The target is a plasmid stabilization system protein from Methanomicrobiales.

Target sequence: MFNILIEKRAEKFLKKLPIKSRRIIVEKILELKNNPFPGENKEKIFCPKPPEVYRLHISRSYTVFYIINIDDHLVKIEKIITIEGAHKDYSRR

Starting nanobody, numbered sequentially like the target: DVQLQESGGGSVQAGGSLTLSCTASGLDASFYTMGWYRQAPGKERELIATITSGGSTTYKDSVQGRFIITRDNTGDNTKSTVTLQMNRLKPEDTAVYYCNTKDVISNKQTWGQGTRVTVSS

Here is the predicted structure of the unmutated complex.
């Protein structure tokens, strides 16, 4: 089981959301504790530099970008964006 | 600051039931997992049950099927109340029960003062 760490940028995004959306996203992020690896709604994305980055799609509305540190049993949530912004942020990380 | 107010507890005969309640305030409930721990005399504190803001639960194996955790958040998300329904109580369930919150962002925990539960054989 993994621990979750939410980076400042992702925290700020969450705090600006309506309460209902915030609850949904936090619940989906917490599911990563059990299995953060690729599967339904979870995929590894291309990155020109390590570390490997993954994304989680939520409710066709949001994308969560995260890093898995296997040695520390840690999932680090780096950024959350709306689907409208997901196409532009793929290469930025 | 998160503040916890616990209620419930007391003494019951084996086979009986008790309900514990805990209200958390001073928080954004979306960011907190809540739950109950217990500590019997001479033993380490152990996790009994958790519930996320979205309603997902976990239970210690020895209480699965006997204890039920539920959670109600206020509409403005500033308060959250968790309830632990404890059924078919056994003398082994005798302990001080502590309400707990865990901030999912910082992992900081806040603890209640503890509620004594005594189960007589």
């Amino acid at each position: 089981m993994f621990n979750i760490l939410i980076e400042k940028r992702a925290e700020k995004f969450l705090k600006k959301l309506p309460i209902k959306s915030r609850r949904i996203i936090v619940e989906k992020i917490l599911e990563l504790k059990n299995n953060p690896f690729p599967g339904e709604n979870k995929e590894k994305i291309f990155c020109p530099k390590p570390p490997e980055v993954y994304r989680l799609h939520i409710s066709r509305s949001y994308t969560v970008f995260y890093i898995i540190n296997i040695d520390d049993h840690l999932v680090k949530i780096e950024k959350i964006i709306t689907i409208e912004g997901a196409h532009k942020d793929y290469s930025r990380r | 600051d998160v503040q916890l107010q616990e209620s419930g507890g007391g003494s019951v005969q084996a086979g009986g039931s008790l309900t514990l309640s805990c209200t958390a305030s001073g928080l954004d409930a979306s960011f907190y997992t809540m739950g109950w721990y217990r500590q019997a005399p001479g033993k380490e504190r152990e996790l009994i049950a958790t519930i996320t803001s979205g309603g997902s639960t976990t239970y210690k194996d020895s209480v699965q099927g006997r204890f039920i955790i539920t959670r109600d958040n206020t509409g403005d998300n500033t308060k959250s109340t968790v309830t632990l329904q404890m059924n078919r109580l056994k003398p082994e369930d005798t302990a001080v029960y502590y309400c707990n919150t865990k901030d999912v962002i910082s992992n900081k925990q806040t603890w209640g003062q503890g509620t004594r539960v005594t189960v007589s054989s």

All structures and mutation effects here are computed predictions, not measurements.

## Trial 1: D28S and V104F

The binder's Asp28, in CDR1, forms a salt bridge with the target's Arg22, while Val104, in CDR3, rests against the target's Leu30. The binder with D28S and V104F is predicted to fall far short of the starting design, which remains the working design. No reliable binding pose emerges. Losing the charge pair or adding a bulky ring could each be responsible.

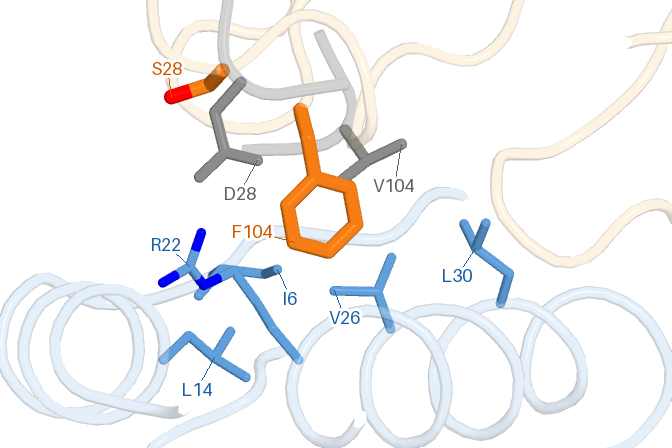
D28S and V104F overlaid on the earlier pose near the target's Arg22 and Leu30, with old side chains gray, new ones orange and target residues blue. Only one of the repeated predictions is pictured each time, with dashes for its possible hydrogen bonds; the text counts only contacts that most of the models share.

## Trial 2: F31K and G54V

The binder's Phe31 lies against the target's Leu14, Lys15, Arg22 and Val26, and Gly54, in CDR2, grazes Glu27. The predicted effect of F31K and G54V on binding is strongly negative. The pose becomes uncertain. Lysine seems ill suited to a greasy patch flanked by positive charges, though valine may also strain the CDR2 loop.

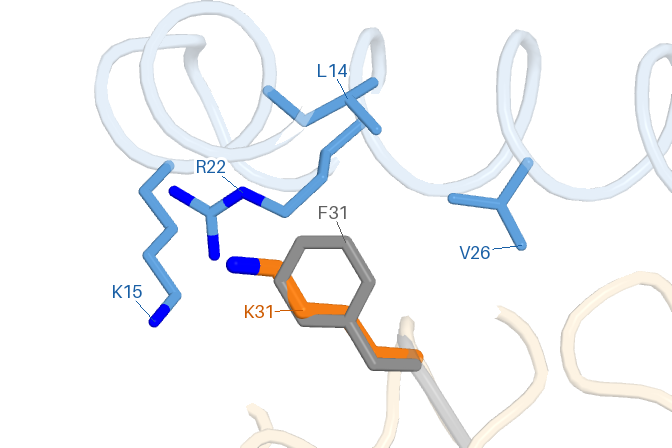
F31K overlaid on the earlier pose, beside the target's Leu14, Lys15, Arg22 and Val26.

## Trial 3: S30D and V104I

The binder's Ser30 touches the target's Arg22, and Val104 touches Leu30. The S30D and V104I variant is modelled as a far worse binder than the working design. It finds no convincing pose. An acid beside arginine looks attractive and isoleucine adds only one carbon, so the contacts offer no clear explanation.

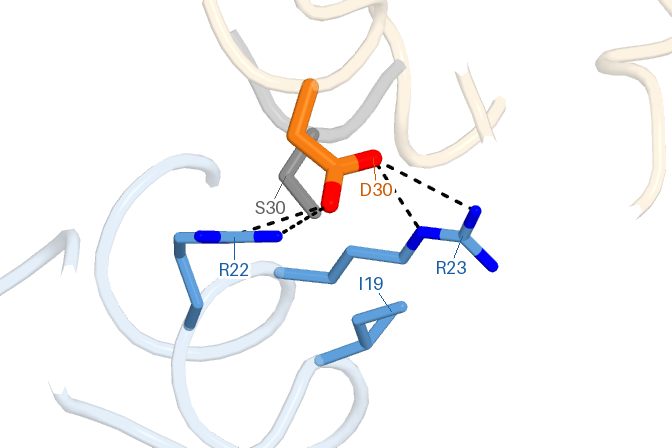
S30D with the target's Ile19, Arg22 and Arg23.

## Trial 4: S30V and S53A

The binder's Ser30 sits against the target's Arg22, and Ser53 brushes Arg23. After S30V and S53A, the predicted affinity is much higher, and this variant becomes the working design.

Val30 reaches the target's Arg22, Arg23 and Val26, while Ala53 stays marginal. Arginine has a hydrocarbon stem beneath its charged tip, and valine can nestle against two such stems and the neighboring Val26. That plausibly explains the gain, although a contribution from S53A cannot be excluded.

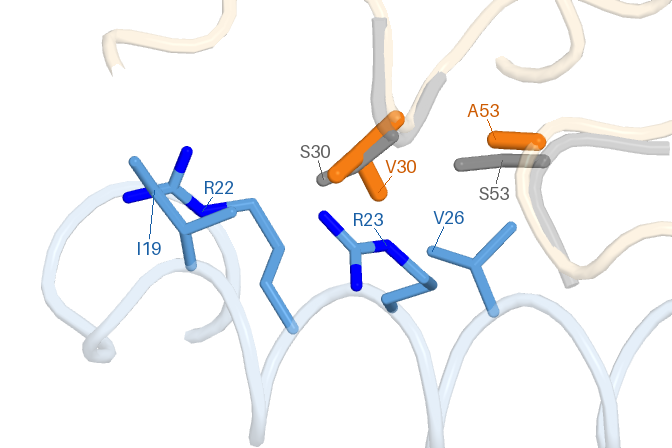
S30V and S53A with the target's Ile19, Arg22, Arg23 and Val26.

## Trial 5: I105V and N107D

In CDR3, the binder's Ile105 contacts the target's Ile6 and Glu11, and Asn107 hydrogen bonds to the backbone of Ile4. The I105V and N107D mutant should, by prediction, bind far less avidly than the working design. It has no dependable pose. Valine offers less surface for packing, and aspartate cannot donate a side-chain hydrogen bond as asparagine can, so either may hurt.

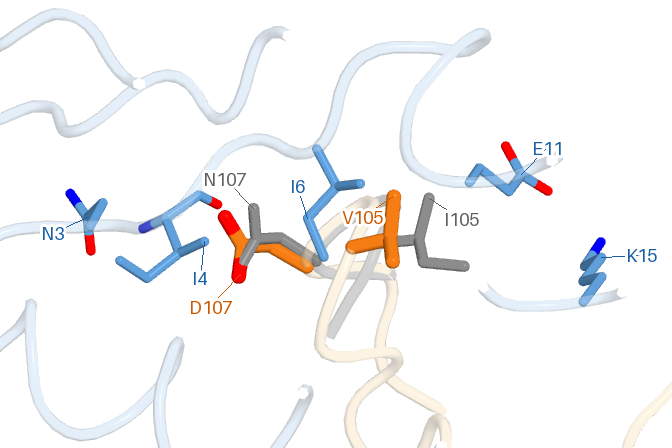
I105V and N107D overlaid on the earlier pose, near the target's Ile4, Ile6 and Glu11.

## Trial 6: T33I and I105L

The binder's Thr33 only skims the target's Leu30, while Ile105 leans on Ile6 and Glu11. Computed against the working design, T33I with I105L comes out positive for binding, and both mutations are carried forward.

The binder's Ile33 now meets the target's Leu30 and Lys33, and Leu105 keeps the same partners as before. The surroundings shift too. The binder's Val104 leaves Leu30 and makes a backbone-to-backbone hydrogen bond with the target's Ile6, which Phe31 now also reaches. The binder's Lys102 loses its unfavorable closeness to the target's Lys33 and hydrogen bonds to Asn3, while Asn107 gives up its bond to Ile4. A likely reading is that isoleucine covers Leu30 while CDR3 settles along the target's strand.

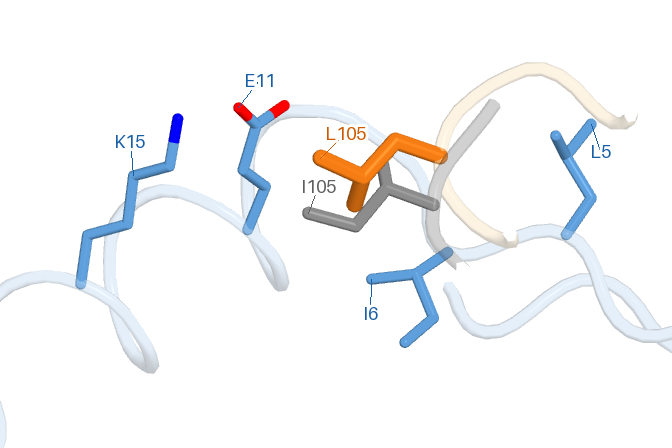
I105L with the target's Leu5, Ile6, Glu11 and Lys15.

## Trial 7: D28G and V104I

The binder's Asp28 pairs with the target's Arg22, and Val104 both touches Ile6 and bonds to its backbone. The binder with D28G and V104I is expected to underperform the working design badly. Its position on the target is unresolved. Glycine removes the salt bridge and loosens CDR1, and isoleucine may fit poorly beside the strand.

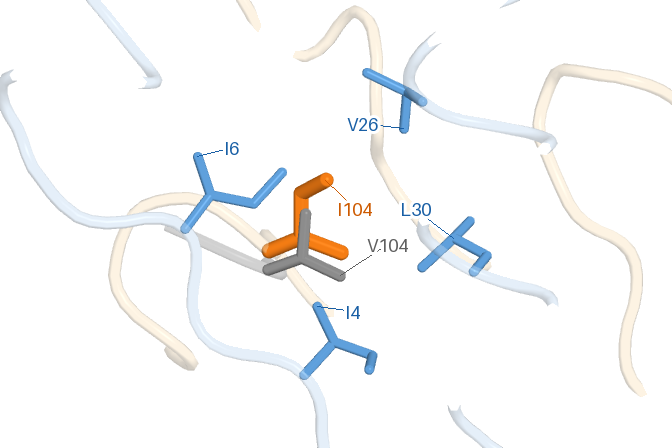
V104I overlaid on the earlier pose, among the target's Ile4, Ile6, Val26 and Leu30.

## Trial 8: V104F and N107I

The binder's Val104 sits at the target's Ile6, and Asn107 lightly brushes Asn3, Ile4, Leu5 and Leu74. The computed effect of V104F and N107I on binding is sharply negative.

Phe104 reaches the target's Ile4, Ile6, Val26 and Leu30 but lacks the backbone hydrogen bond, and Ile107 makes no lasting contact. Three other binder contacts vanish: Phe31 with Ile6, Ile33 with Lys33, and Lys102 with Asn3. The ring may gain its partners by pushing the rest of the binder out of place.

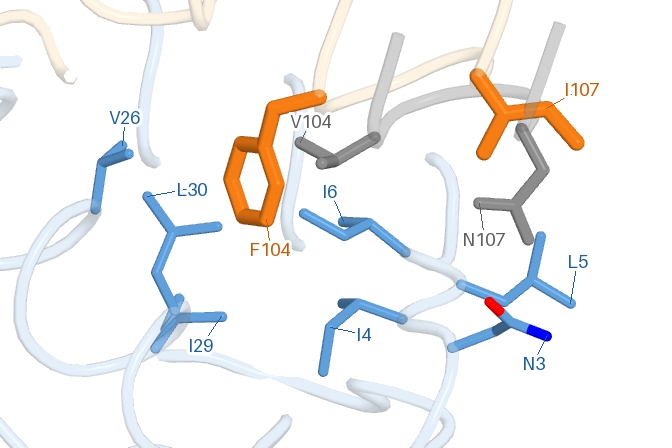
V104F and N107I with the target's Asn3, Ile4, Ile6, Val26 and Leu30.

## Trial 9: V104F and N107V

Again the binder's Val104, bonded to the target's Ile6, changes together with the loosely engaged Asn107. The V104F and N107V variant is predicted to be a much poorer binder than the working design.

Phe104 adds the target's Ile29 to the partners it had in trial 8, but the same interactions disappear and Val107 holds on to nothing. The repeated pattern points toward phenylalanine, although both variants also lose Asn107. More hydrophobic contact at one position need not improve the whole interface.

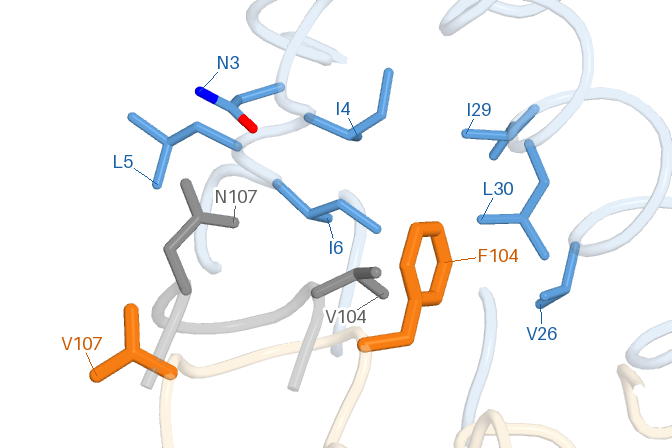
V104F and N107V with the target's Ile4, Ile6, Val26, Ile29 and Leu30.

## Trial 10: D28P and T52S

The binder's Asp28 holds the target's Arg22, while Thr52 hydrogen bonds to Glu27 and touches Leu30. After D28P and T52S, the modelled affinity is far lower. No trustworthy pose is found. Proline removes the charge and constrains the backbone, and serine keeps threonine's hydroxyl but lacks the methyl that probably meets Leu30. Either loss could matter.

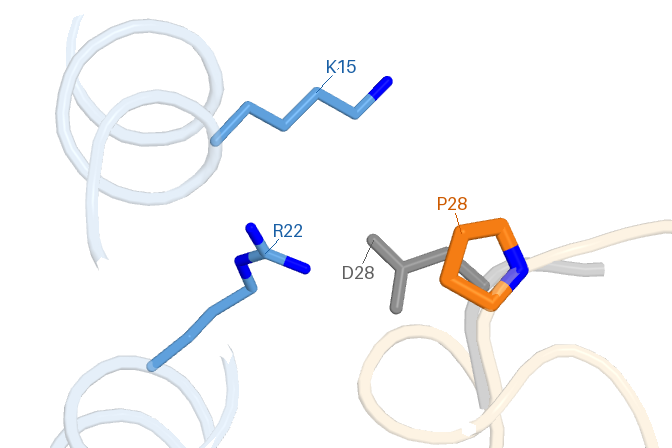
D28P overlaid on the earlier pose, near the target's Lys15 and Arg22.

## Trial 11: D28W and K102L

Both binder residues make polar contacts, Asp28 with the target's Arg22 and Lys102 with Asn3. The D28W and K102L mutant is expected to bind much less avidly than the working design. The complex has no well-defined arrangement. Tryptophan can stack on arginine, but any such benefit apparently fails to replace a salt bridge and a hydrogen bond.

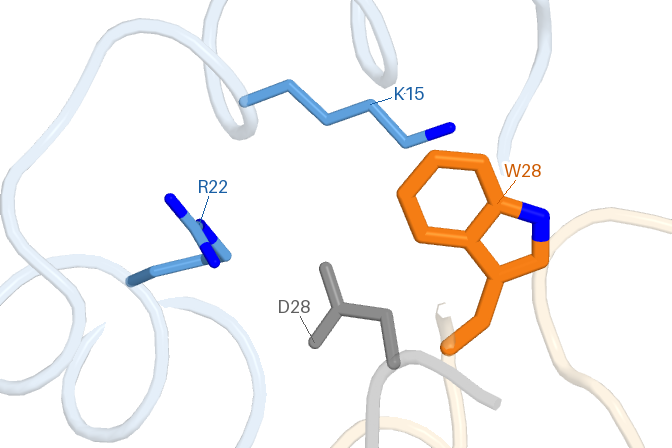
D28W overlaid on the earlier pose, near the target's Lys15 and Arg22.

## Trial 12: S56G and L105H

The binder's Ser56 hydrogen bonds to the target's Glu27, and Leu105 lies across Ile6 and Glu11. Computed against the working design, S56G with L105H is heavily negative for binding.

Glycine has no hydroxyl to offer Glu27, and His105 keeps Glu11 but loses Ile6, probably a poor match for its polar ring. The binder's Asn107 regains its bond to Ile4, but Ile33 loses the target's Lys33, and Lys102 drifts back toward that like charge. The binder seems to lose its grip in two places at once.

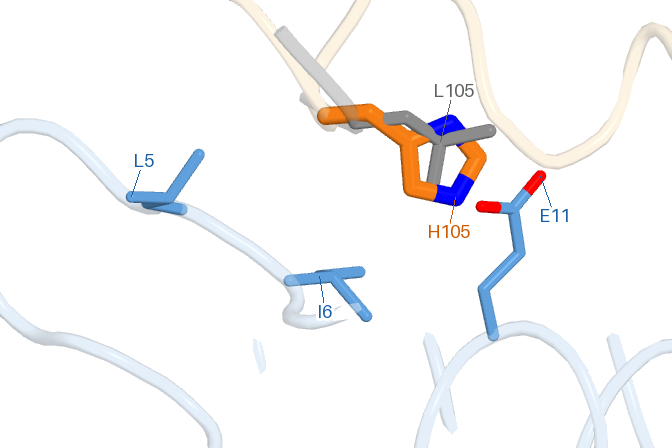
L105H with the target's Leu5, Ile6 and Glu11.

## Trial 13: G55N and L105Y

The binder's Gly55 sits at the fringe of the target's Glu27, and Leu105 covers Ile6 and Glu11. The binder with G55N and L105Y is predicted to trail the working design by a wide margin.

Asn55 makes no consistent contact, while Tyr105 keeps both of leucine's partners. The binder's Asn107 bonds to Ile4 again, but Phe31 loses Ile6 and Lys102 loses Asn3. The larger ring may reposition CDR3, though the lost glycine could also contribute.

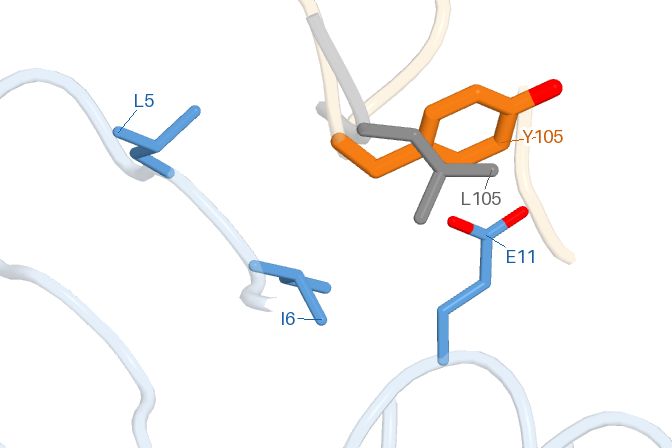
L105Y with the target's Leu5, Ile6 and Glu11.

## Trial 14: I33T and S56T

The binder's Ile33 rests on the target's Leu30 and Lys33, and Ser56 bonds to Glu27. The expected effect of I33T and S56T on binding is strongly negative.

Thr56 preserves the Glu27 bond, but Thr33 hardly reaches Leu30. The binder's Val104 returns to Leu30 and loses its backbone bond with Ile6, and the Phe31 contact with Ile6 and the Lys102 bond to Asn3 go too. Much of trial 6 is undone even with Leu105 present, which suggests that Ile33 helps keep CDR3 on the strand.

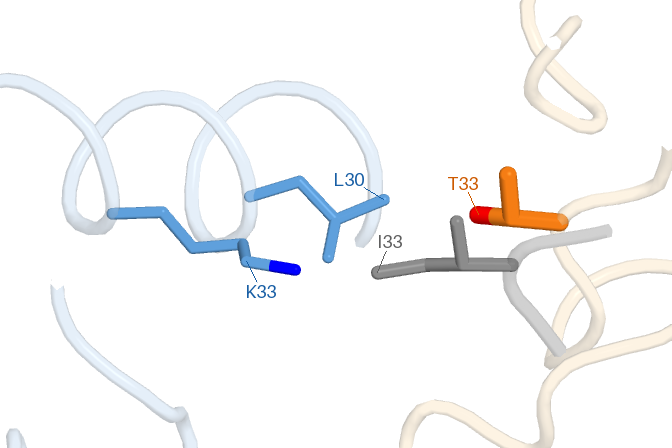
I33T with the target's Leu30 and Lys33.

## Trial 15: F31I and V104I

The binder's Phe31 spans the target's Ile6, Leu14, Lys15, Arg22 and Val26, and Val104 adjoins Ile6. The F31I and V104I variant is computed to be a far weaker binder than the working design. It lacks a credible pose. Isoleucine may be too small to replace the ring, but V104I has accompanied large predicted losses before, so the cause is ambiguous.

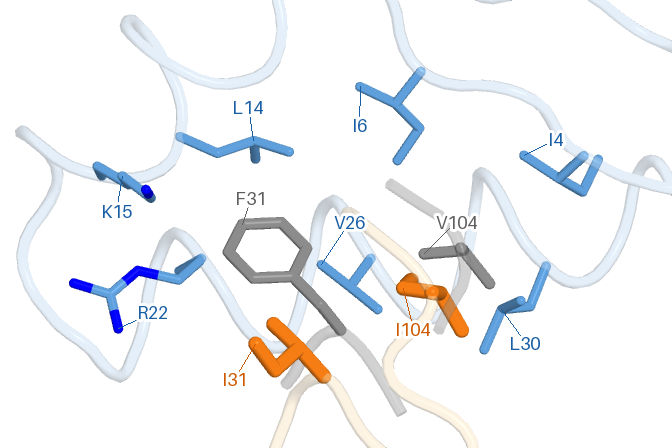
F31I and V104I with the target's Ile6, Leu14, Arg22, Val26 and Leu30.

## Trial 16: D28G and V104M

The binder's Asp28 anchors to the target's Arg22, and Val104 to Ile6. After D28G and V104M, the predicted affinity drops steeply. The pose is again unsettled. Flexible methionine does not rescue D28G where isoleucine could not, which may reflect the missing salt bridge, limited room at position 104, or both.

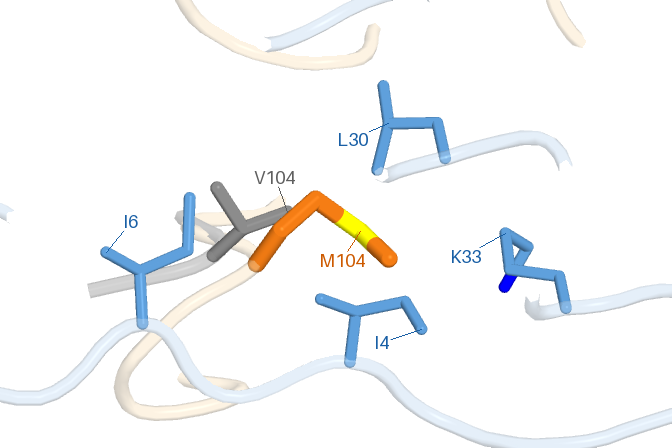
V104M overlaid on the earlier pose, near the target's Ile4, Ile6, Leu30 and Lys33.

## Trial 17: D28Y and S56N

The binder's Asp28 pairs with the target's Arg22, and Ser56 with Glu27. The D28Y and S56N mutant should bind far less avidly than the working design, according to the prediction. No clear binding mode appears. Asparagine could still donate a hydrogen bond, though with a different reach. Tyrosine, like every replacement tried at position 28, lacks the negative charge that probably matters there.

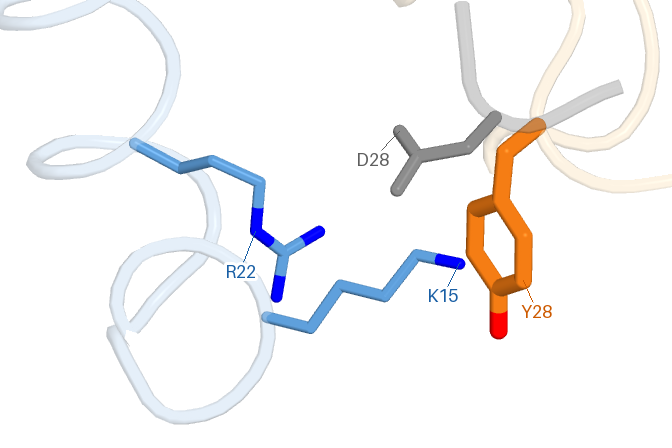
D28Y overlaid on the earlier pose, near the target's Lys15 and Arg22.

## Trial 18: V30T and L105I

The binder's Val30 contacts the target's Arg22, Arg23 and Val26, and Leu105 contacts Ile6 and Glu11. Computed against the working design, V30T with L105I is strongly negative for binding.

Both new residues keep the same partners, but their neighbors move. The binder's Phe31 loses Ile6, Ile33 loses Lys33, and Lys102 trades its Asn3 bond for closeness to the target's Lys33. Meanwhile, Val104 returns to Leu30 and Asn107 to Ile4. This partial reversal of trial 6 suggests that leucine's shape matters, though threonine's hydroxyl may also sit poorly on a hydrophobic patch.

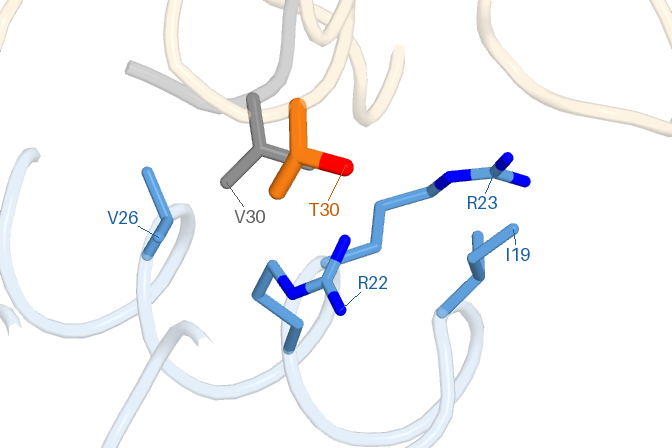
V30T with the target's Ile19, Arg22, Arg23 and Val26.

## What this target wants

The best design is the one from trial 6. It carries S30V, T33I, S53A and I105L, has a confidently modelled interface, and is predicted to bind far better than the start.

Final sequence: DVQLQESGGGSVQAGGSLTLSCTASGLDAVFYIMGWYRQAPGKERELIATITAGGSTTYKDSVQGRFIITRDNTGDNTKSTVTLQMNRLKPEDTAVYYCNTKDVLSNKQTWGQGTRVTVSS

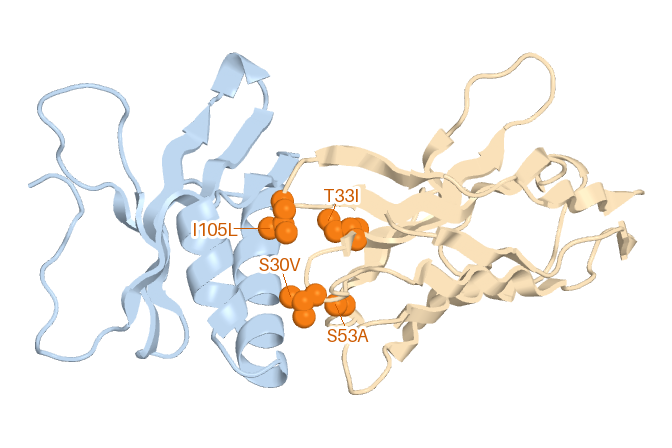
The final complex, with the target pale blue, the binder pale orange and the side chains that differ from the start as orange spheres.

On the target's helical surface, the predictions favor hydrophobic side chains of well-matched size in CDR1: Val30 against the arginine stems and Val26, Phe31 across Ile6, Leu14 and their neighbors, and Ile33 over Leu30 and Lys33. Polar anchors accompany them. The binder's Asp28 pairs with the target's Arg22, while the hydroxyls of Thr52 and Ser56 and the backbone of Gly54 bond to Glu27. The framework's Asn77 adds a contact with the target's Ile19.

Along the target's strand, the predictions favor a compact Val104 whose backbone bonds to Ile6, Leu105 over Ile6 and Glu11, and a Lys102 that reaches Asn3 and stays clear of the target's Lys33. Restoring the bond from the binder's Asn107 to Ile4 never makes up for disturbing this arrangement.

The predictions disfavor removing the acid at binder position 28, putting polar residues at 30, 31 or 33, enlarging 104, or placing a ring at 105. Because every mutation came with a partner, these preferences are inferences, firmest where they recur across different pairings.